Our target is a GSKIP domain-containing protein from Cyanobacteriota. The site is a stretch of beta strands with their connecting loops and a neighbouring helix, and we approach it with a 93-residue minibinder. Every structure and every effect on binding here is computed, not measured.

Here is the target: MLEVTTIKQTALNYLLSDLEVFPDHHHLFEVVGATCFDNNECMVNISIVGLVGKYWNVFVDSNTGEVLPGCEFNTDGQDLNEPHQYSHLPDYLNQLLDRLTAEEVIRQIRRR

And here is the starting binder: MSLIEALREALLSTLRASSEKQGRSAEEIDRIVESTIRVFEALGVKDFEYEPSKDGKAASPFHDMLVRRYGMTPEEANRVLVQASDDFRNPPQ

The two are predicted to dock like this:
Amino acid sequence: MLEVTTIKQTALNYLLSDLEVFPDHHHLFEVVGATCFDNNECMVNISIVGLVGKYWNVFVDSNTGEVLPGCEFNTDGQDLNEPHQYSHLPDYLNQLLDRLTAEEVIRQIRRR
Amino acid sequence: MSLIEALREALLSTLRASSEKQGRSAEEIDRIVESTIRVFEALGVKDFEYEPSKDGKAASPFHDMLVRRYGMTPEEANRVLVQASDDFRNPPQ
């Protein structure tokens, strides 16, 4: 089993690459938790500084370090009525968050 | 100290300390504790780290569960998860 520190860094690097975050903005992303399960999967929770109720779950094989399918963005749905307005974030990240938030909230509503 | 023991102690400690302010009975506290333990056991959690963001705001499925499902305040949920994580990783005795 890989060290949890390695698993967290792997997940963070994957997310930054997948979202095409510019190197100057990598510091805005933080690992806020990690949970390893008895099936050799670890869930890494990644958020952006200053966000409330928005985060990614990245899943990593704890033995190989492979990032598994099913990376998730989660939101509490509060932002449906309020556009993103995070003044500490560059515009492209605010636009990304707004799109991801709207898509996830619509998906949650349709699942009802 | 196991993760389950650390989680149980963190829940009991936090919820009992705030029970008067939040109007929780001992029975309600016991239900929250047992339900939370059951979830961690059912998921097969073997290792758990929780480090709040720089701004002190938490973003975690477990934090969401404690707040939304059990009516804990965000501050209570954060304290429970931090304490359980810390005590599991660095047992106090």

The binder lays a strand alongside the target, and its residues G44 to E51 make backbone hydrogen bonds with target D38, C36, A34 and V32. A binder loop then passes target V52 and leads into the third helix, which rests against target T35, M43, Y55 and D76. Each trial mutates the working design, meaning the best binder so far, and is compared with it.

Trial 1 makes K46→R and S60→N, and scores about level with the working design. In the strand, arginine does what lysine does, bonding through its backbone to target C36 and lying against F37 and D38. In the loop, asparagine sits more firmly on target N45, to no evident benefit. Neither mutation is kept.

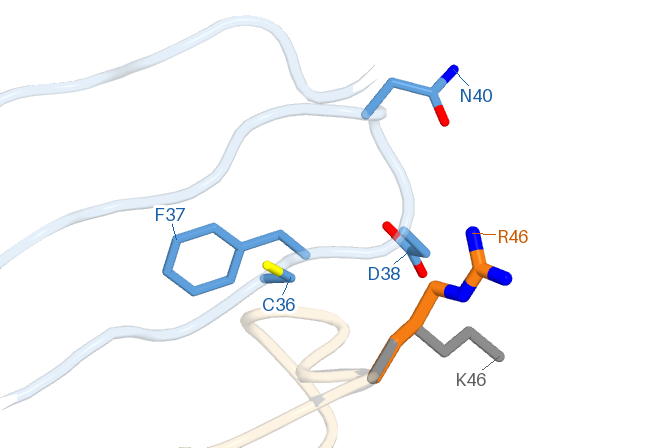
K46→R beside target C36, F37 and D38, with the old side chain gray, the new one orange and target residues blue. In every panel, a dashed line is a polar contact in that particular model; the text counts only contacts that most of the models share.

Trial 2 changes the loop with A59→Y and S60→T, and predicted binding is essentially unchanged. Alanine touches target Y55, tyrosine also reaches V52 and G53, and threonine settles on target N45. The larger footprint brings no clear gain, so the working design stays.

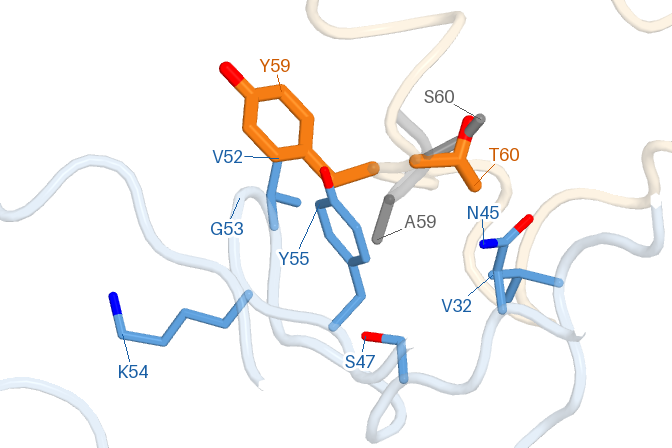
A59→Y and S60→T among target N45, V52, G53 and Y55.

With D55→G and F62→I, trial 3 is predicted to bind more weakly. The loop loses the aspartate's hydrogen bond to the backbone of target G50. In the third helix, isoleucine only grazes target T35, where phenylalanine rests against it. Either loss could be responsible.

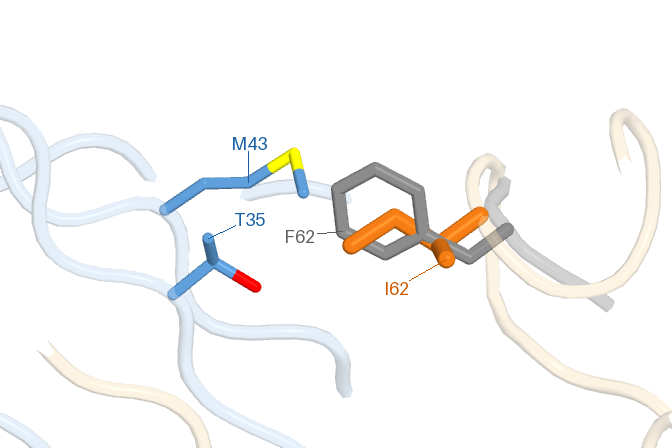
F62→I next to target T35 and M43.

Trial 4, K46→Y with F62→Y, scores below the working design. Y46 keeps the backbone bond but trades contact with target D38 for C36. Y62 adds a hydrogen bond to target T35 and reaches M43, while binder F48 comes away from T35. The added hydroxyl may disturb the fit there, though we cannot separate the two mutations.

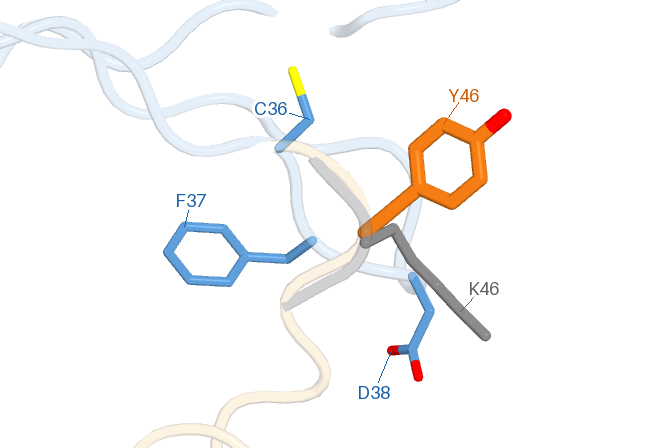
K46→Y alongside target C36, F37 and D38.

In trial 5, E51→T and S60→T leave predicted binding about the same. Position 51, just past the strand, holds target V32 through its backbone, which threonine can do as well as glutamate. T60 leans on target V32 and N45, again without a clear return. We still have the starting binder.

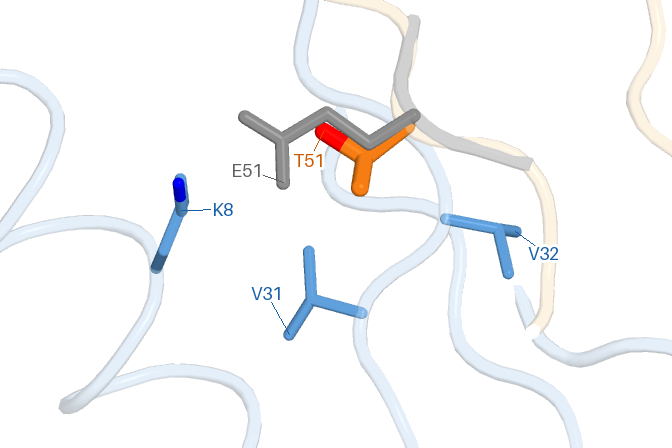
E51→T near target K8, V31 and V32.

Trial 6 combines G44→M and P61→K, and scores far below the working design. Beforehand, G44 bonds to the backbone of target D38 from the loop preceding the strand, and P61 in the third helix nestles against target M43 and Y55. The variant cannot be placed reliably, so we have no new contacts to read. Perhaps the loop needs a backbone shape that glycine allows, or a charged lysine suits that largely nonpolar patch poorly.

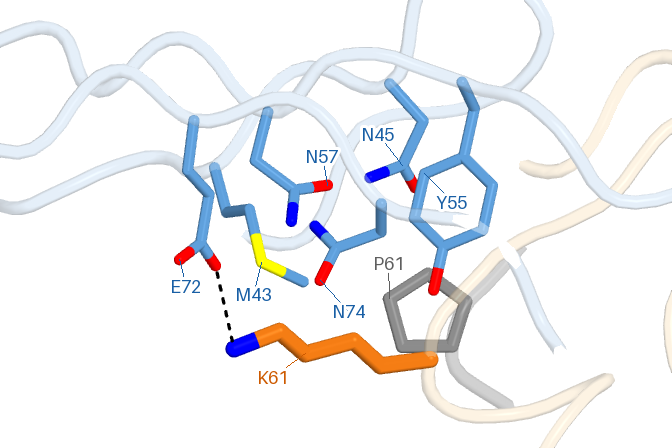
P61→K with target M43, N45, Y55 and N57.

Trial 7, G44→I with D47→K, is predicted to bind much more weakly. The original residues make backbone bonds to target D38 and C36, and the variant has no dependable placement. Losing glycine is the common thread with trial 6, but the charge reversal in the strand could also matter.

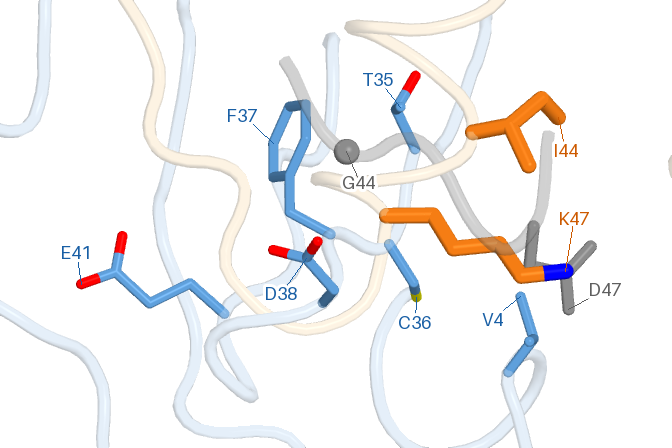
G44→I and D47→K near target C36, F37 and D38, with the variant laid onto the earlier design's pose.

For trial 8 we have S53→H and S60→L, which together score far below the working design. Both loop serines only brush the target, S53 at E30 and V32, and S60 at N45 and Y55. Yet replacing them leaves the binding arrangement uncertain. Such light contacts do not explain so large a drop.

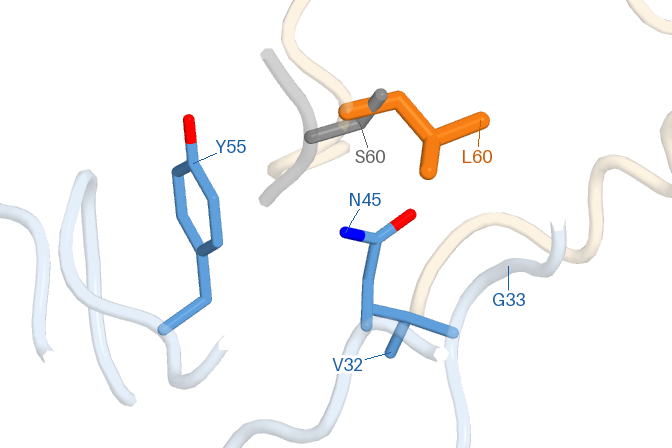
S60→L amid target V32, G33, N45 and Y55.

Trial 9 makes T14→V and K46→T, and scores above the working design. Position 14, in the first helix, has no lasting contact with the target either way. T46 gives up lysine's contact with target F37, but keeps D38 and the backbone pairing with C36, and adds a further hydrogen bond to the C36 backbone. Binder K57 also gains a bond to the backbone of target G50. Threonine favors strands and carries a hydroxyl close to the main chain, so it is a plausible cause, although V14 might help the fold. We carry both forward.

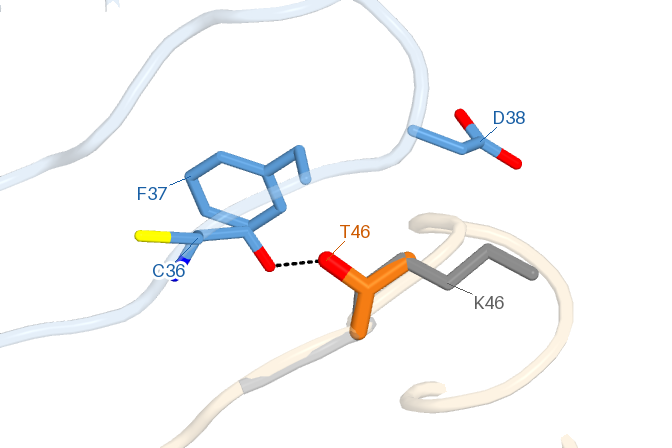
K46→T beside target C36, F37 and D38.

Trial 10 alters the strand with F48→W and E49→N, and is predicted to bind far more weakly. In the working design, F48 sits on target T35, while E49 forms a salt bridge with target K8 and pairs with the A34 backbone. The variant yields no trustworthy complex. Asparagine cannot supply that charge, and tryptophan may be too bulky.

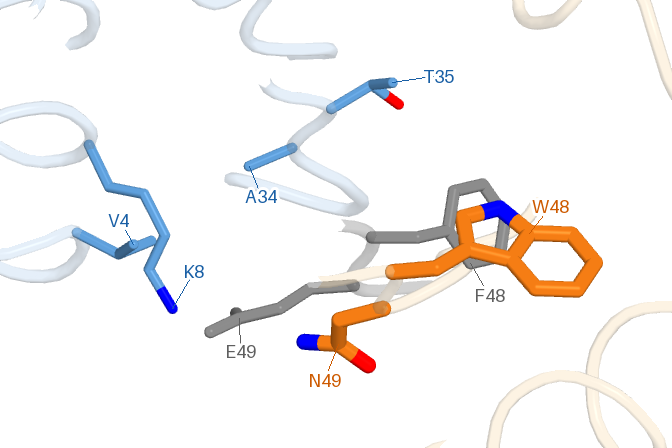
F48→W and E49→N near target K8, A34 and T35, with the variant overlaid on the earlier design's pose.

In trial 11, G44→I with E49→K scores below the working design. The binder adopts a different pose, in which neither new residue holds the target steadily. Their backbone bonds to target D38 and A34 are gone, as is the salt bridge. Lysine would be expected to repel target K8, but the missing glycine is also a suspect.

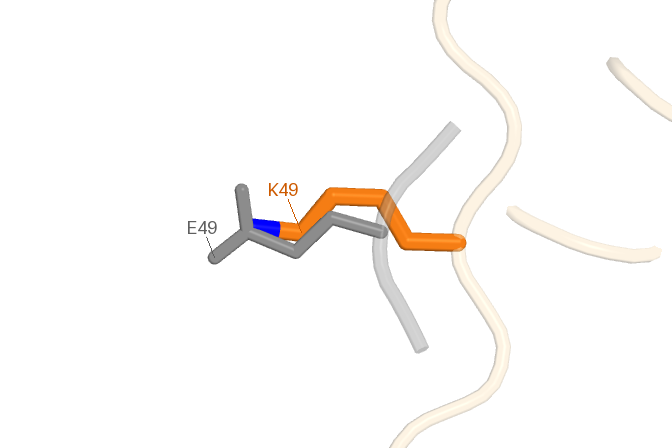
E49→K with the old binder laid onto the new pose, and no target residue near enough to draw.

Trial 12 puts F62→I and R68→F in the third helix, and is predicted to bind more weakly. F62 by now touches target M43 as well as T35, and isoleucine retains only T35. F68 lies against target D76 and Q78 but lacks arginine's hydrogen bond to the D76 backbone. Binder K57 loses its bond to target G50 too. New packing by binder S60 and P61 apparently does not compensate.

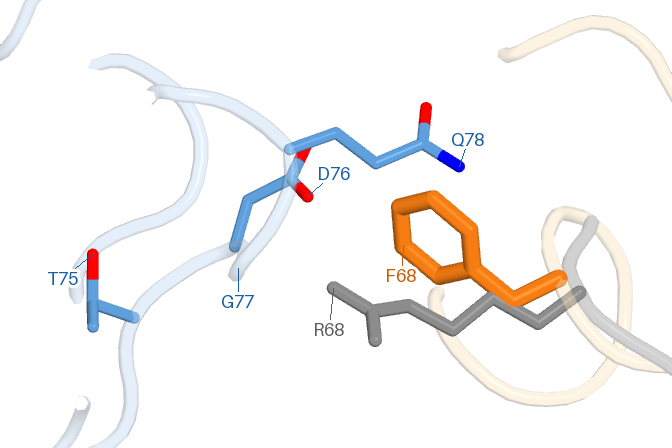
R68→F next to target T75, D76, G77 and Q78.

With K57→Q and P74→R, trial 13 is predicted to bind more tightly. In the loop, glutamine stays on target V52 but lets go of G50. In the fourth helix, where proline has no steady contact, arginine reaches target D76 and forms a salt bridge. Meanwhile the backbone of binder S60 bonds to target Y55, and P61 gains contact with target N57. The new charge pair is an appealing explanation, though it is never tested alone. Both mutations join the working design.

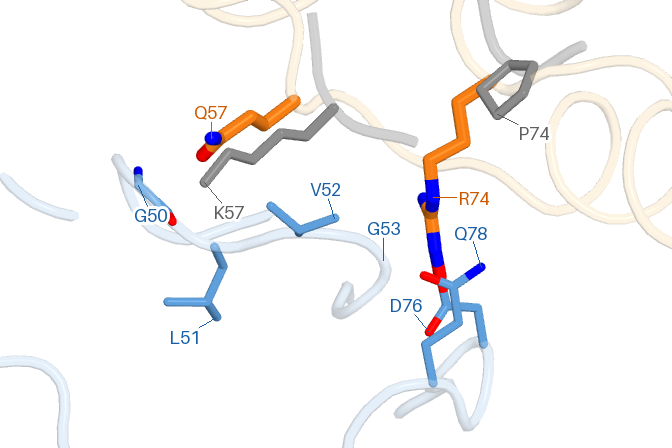
K57→Q and P74→R with target G50, V52, D76 and Q78.

Trial 14, L43→M with A59→R, scores far below the working design. At the end of the second helix, methionine rests on target F37 just as leucine does. In the loop, arginine keeps alanine's contact with target Y55 but loses G53. That modest difference leaves the size of the drop unexplained.

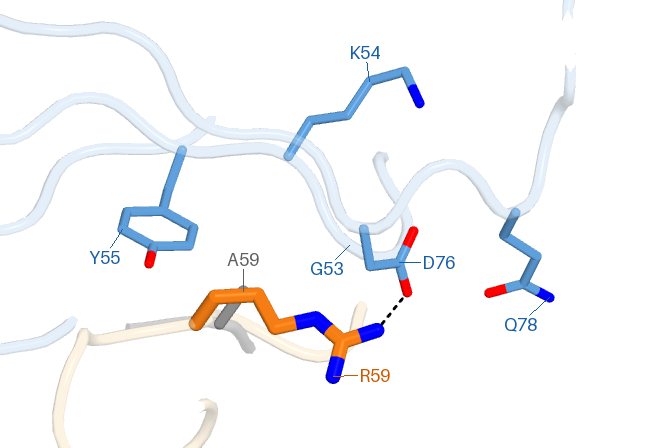
A59→R near target G53, K54, Y55 and D76.

Trial 15 makes V45→F and P61→H, and is predicted to bind much more weakly. Just before the strand, phenylalanine covers target T35 and F37, as valine does. Histidine keeps target M43 but loses proline's contacts with Y55 and N57. The bond from binder S60 to target Y55 goes as well, although binder Y50 and S60 find new packing. This suggests that proline's compact, rigid ring both fits the surface and positions its neighbour, but F45 may share the blame.

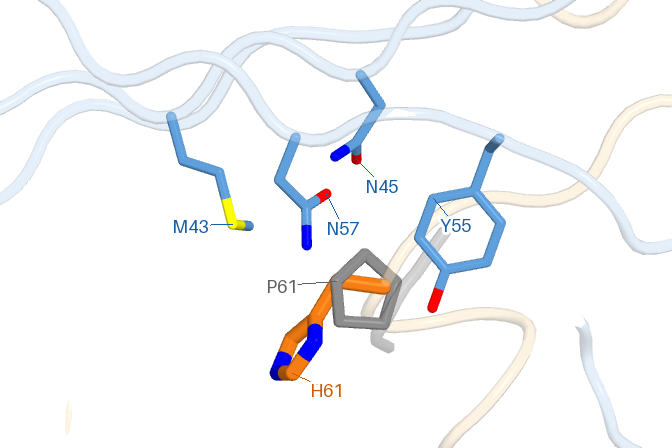
P61→H among target M43, N45, Y55 and N57.

In trial 16, D47→Y and A58→G together score above the working design. Tyrosine preserves the backbone bond and packing that aspartate has with target C36, and extends to V4 and A34. An aromatic ring plausibly suits these nonpolar neighbours better than a carboxylate. Loop position 58 stays at the fringe, moving from target V32 toward G53, K54 and Y55. Binder E49 now also presses against target K8, while A59 leaves target Y55. Glycine may help the loop resettle, so the credit remains shared, and both are kept.

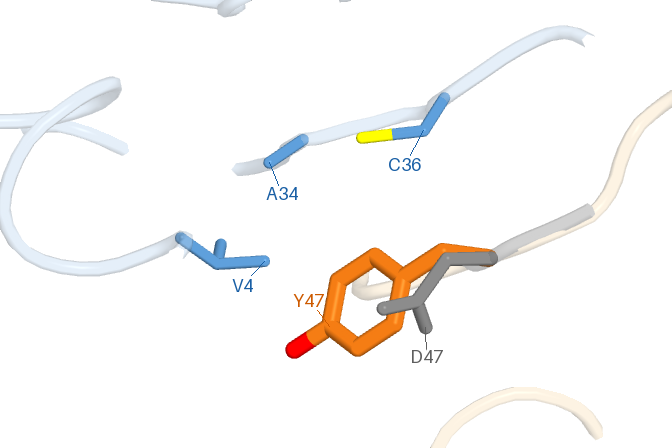
D47→Y beside target V4, A34 and C36.

Trial 17 pairs E51→V with P61→Y, and scores below the working design. Valine retains the backbone bond to target V32. Y61 makes a backbone hydrogen bond to target Y55 but gives up proline's packing against M43, Y55 and N57. Nearby, binder Q57 loses its backbone bond to target G53, D64 stops packing against target Y55, and A59 shifts from target V32 to Y55. The pattern again points toward proline, and the working design stands.

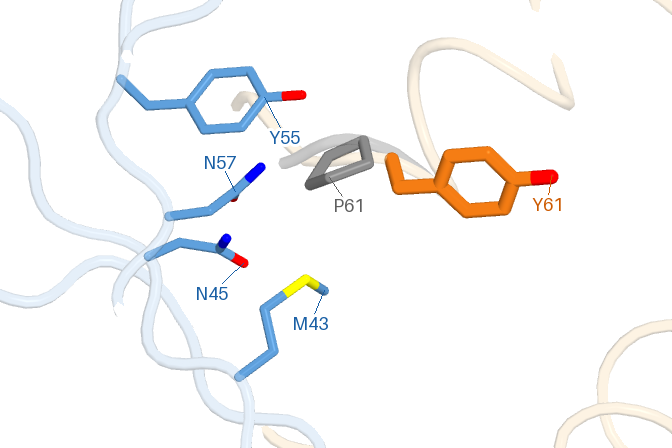
P61→Y with target M43, N45, Y55 and N57.

The best design overall is therefore the one from trial 16. It carries T14→V, K46→T, D47→Y, K57→Q, A58→G and P74→R, scores far above the starting binder, and has a confidently predicted interface.

Here is its sequence: MSLIEALREALLSVLRASSEKQGRSAEEIDRIVESTIRVFEALGVTYFEYEPSKDGQGASPFHDMLVRRYGMTREEANRVLVQASDDFRNPPQ

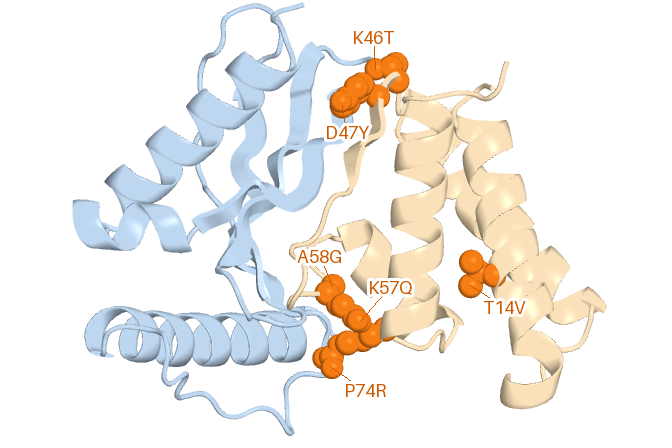
The whole final complex, with the target pale blue, the binder pale orange and side chains that differ from the start as orange spheres.

So what does this target want? Because the mutations come in pairs, any preference at a single position is an inference. The predictions favor a binder whose backbone pairs along target V32 to D38, entering through glycine at 44. They favor threonine at 46 to bond with target C36, an aromatic ring at 47 over target V4 and A34, and an acid at 49 facing target K8. Nonpolar side chains at binder positions 43, 45, 48 and 62 cover target F37 and T35. Further along, the predictions favor proline at 61 against target M43, Y55 and N57, and arginines at 68 and 74 beside target D76.

They argue against replacing binder G44, P61 or F62, or removing the negative charge at 49, since every variant that does so scores lower. Threonine at 51 and small polar residues at 60 appear tolerated, but simply adding contact from the loop at 59 and 60 brings no predicted gain.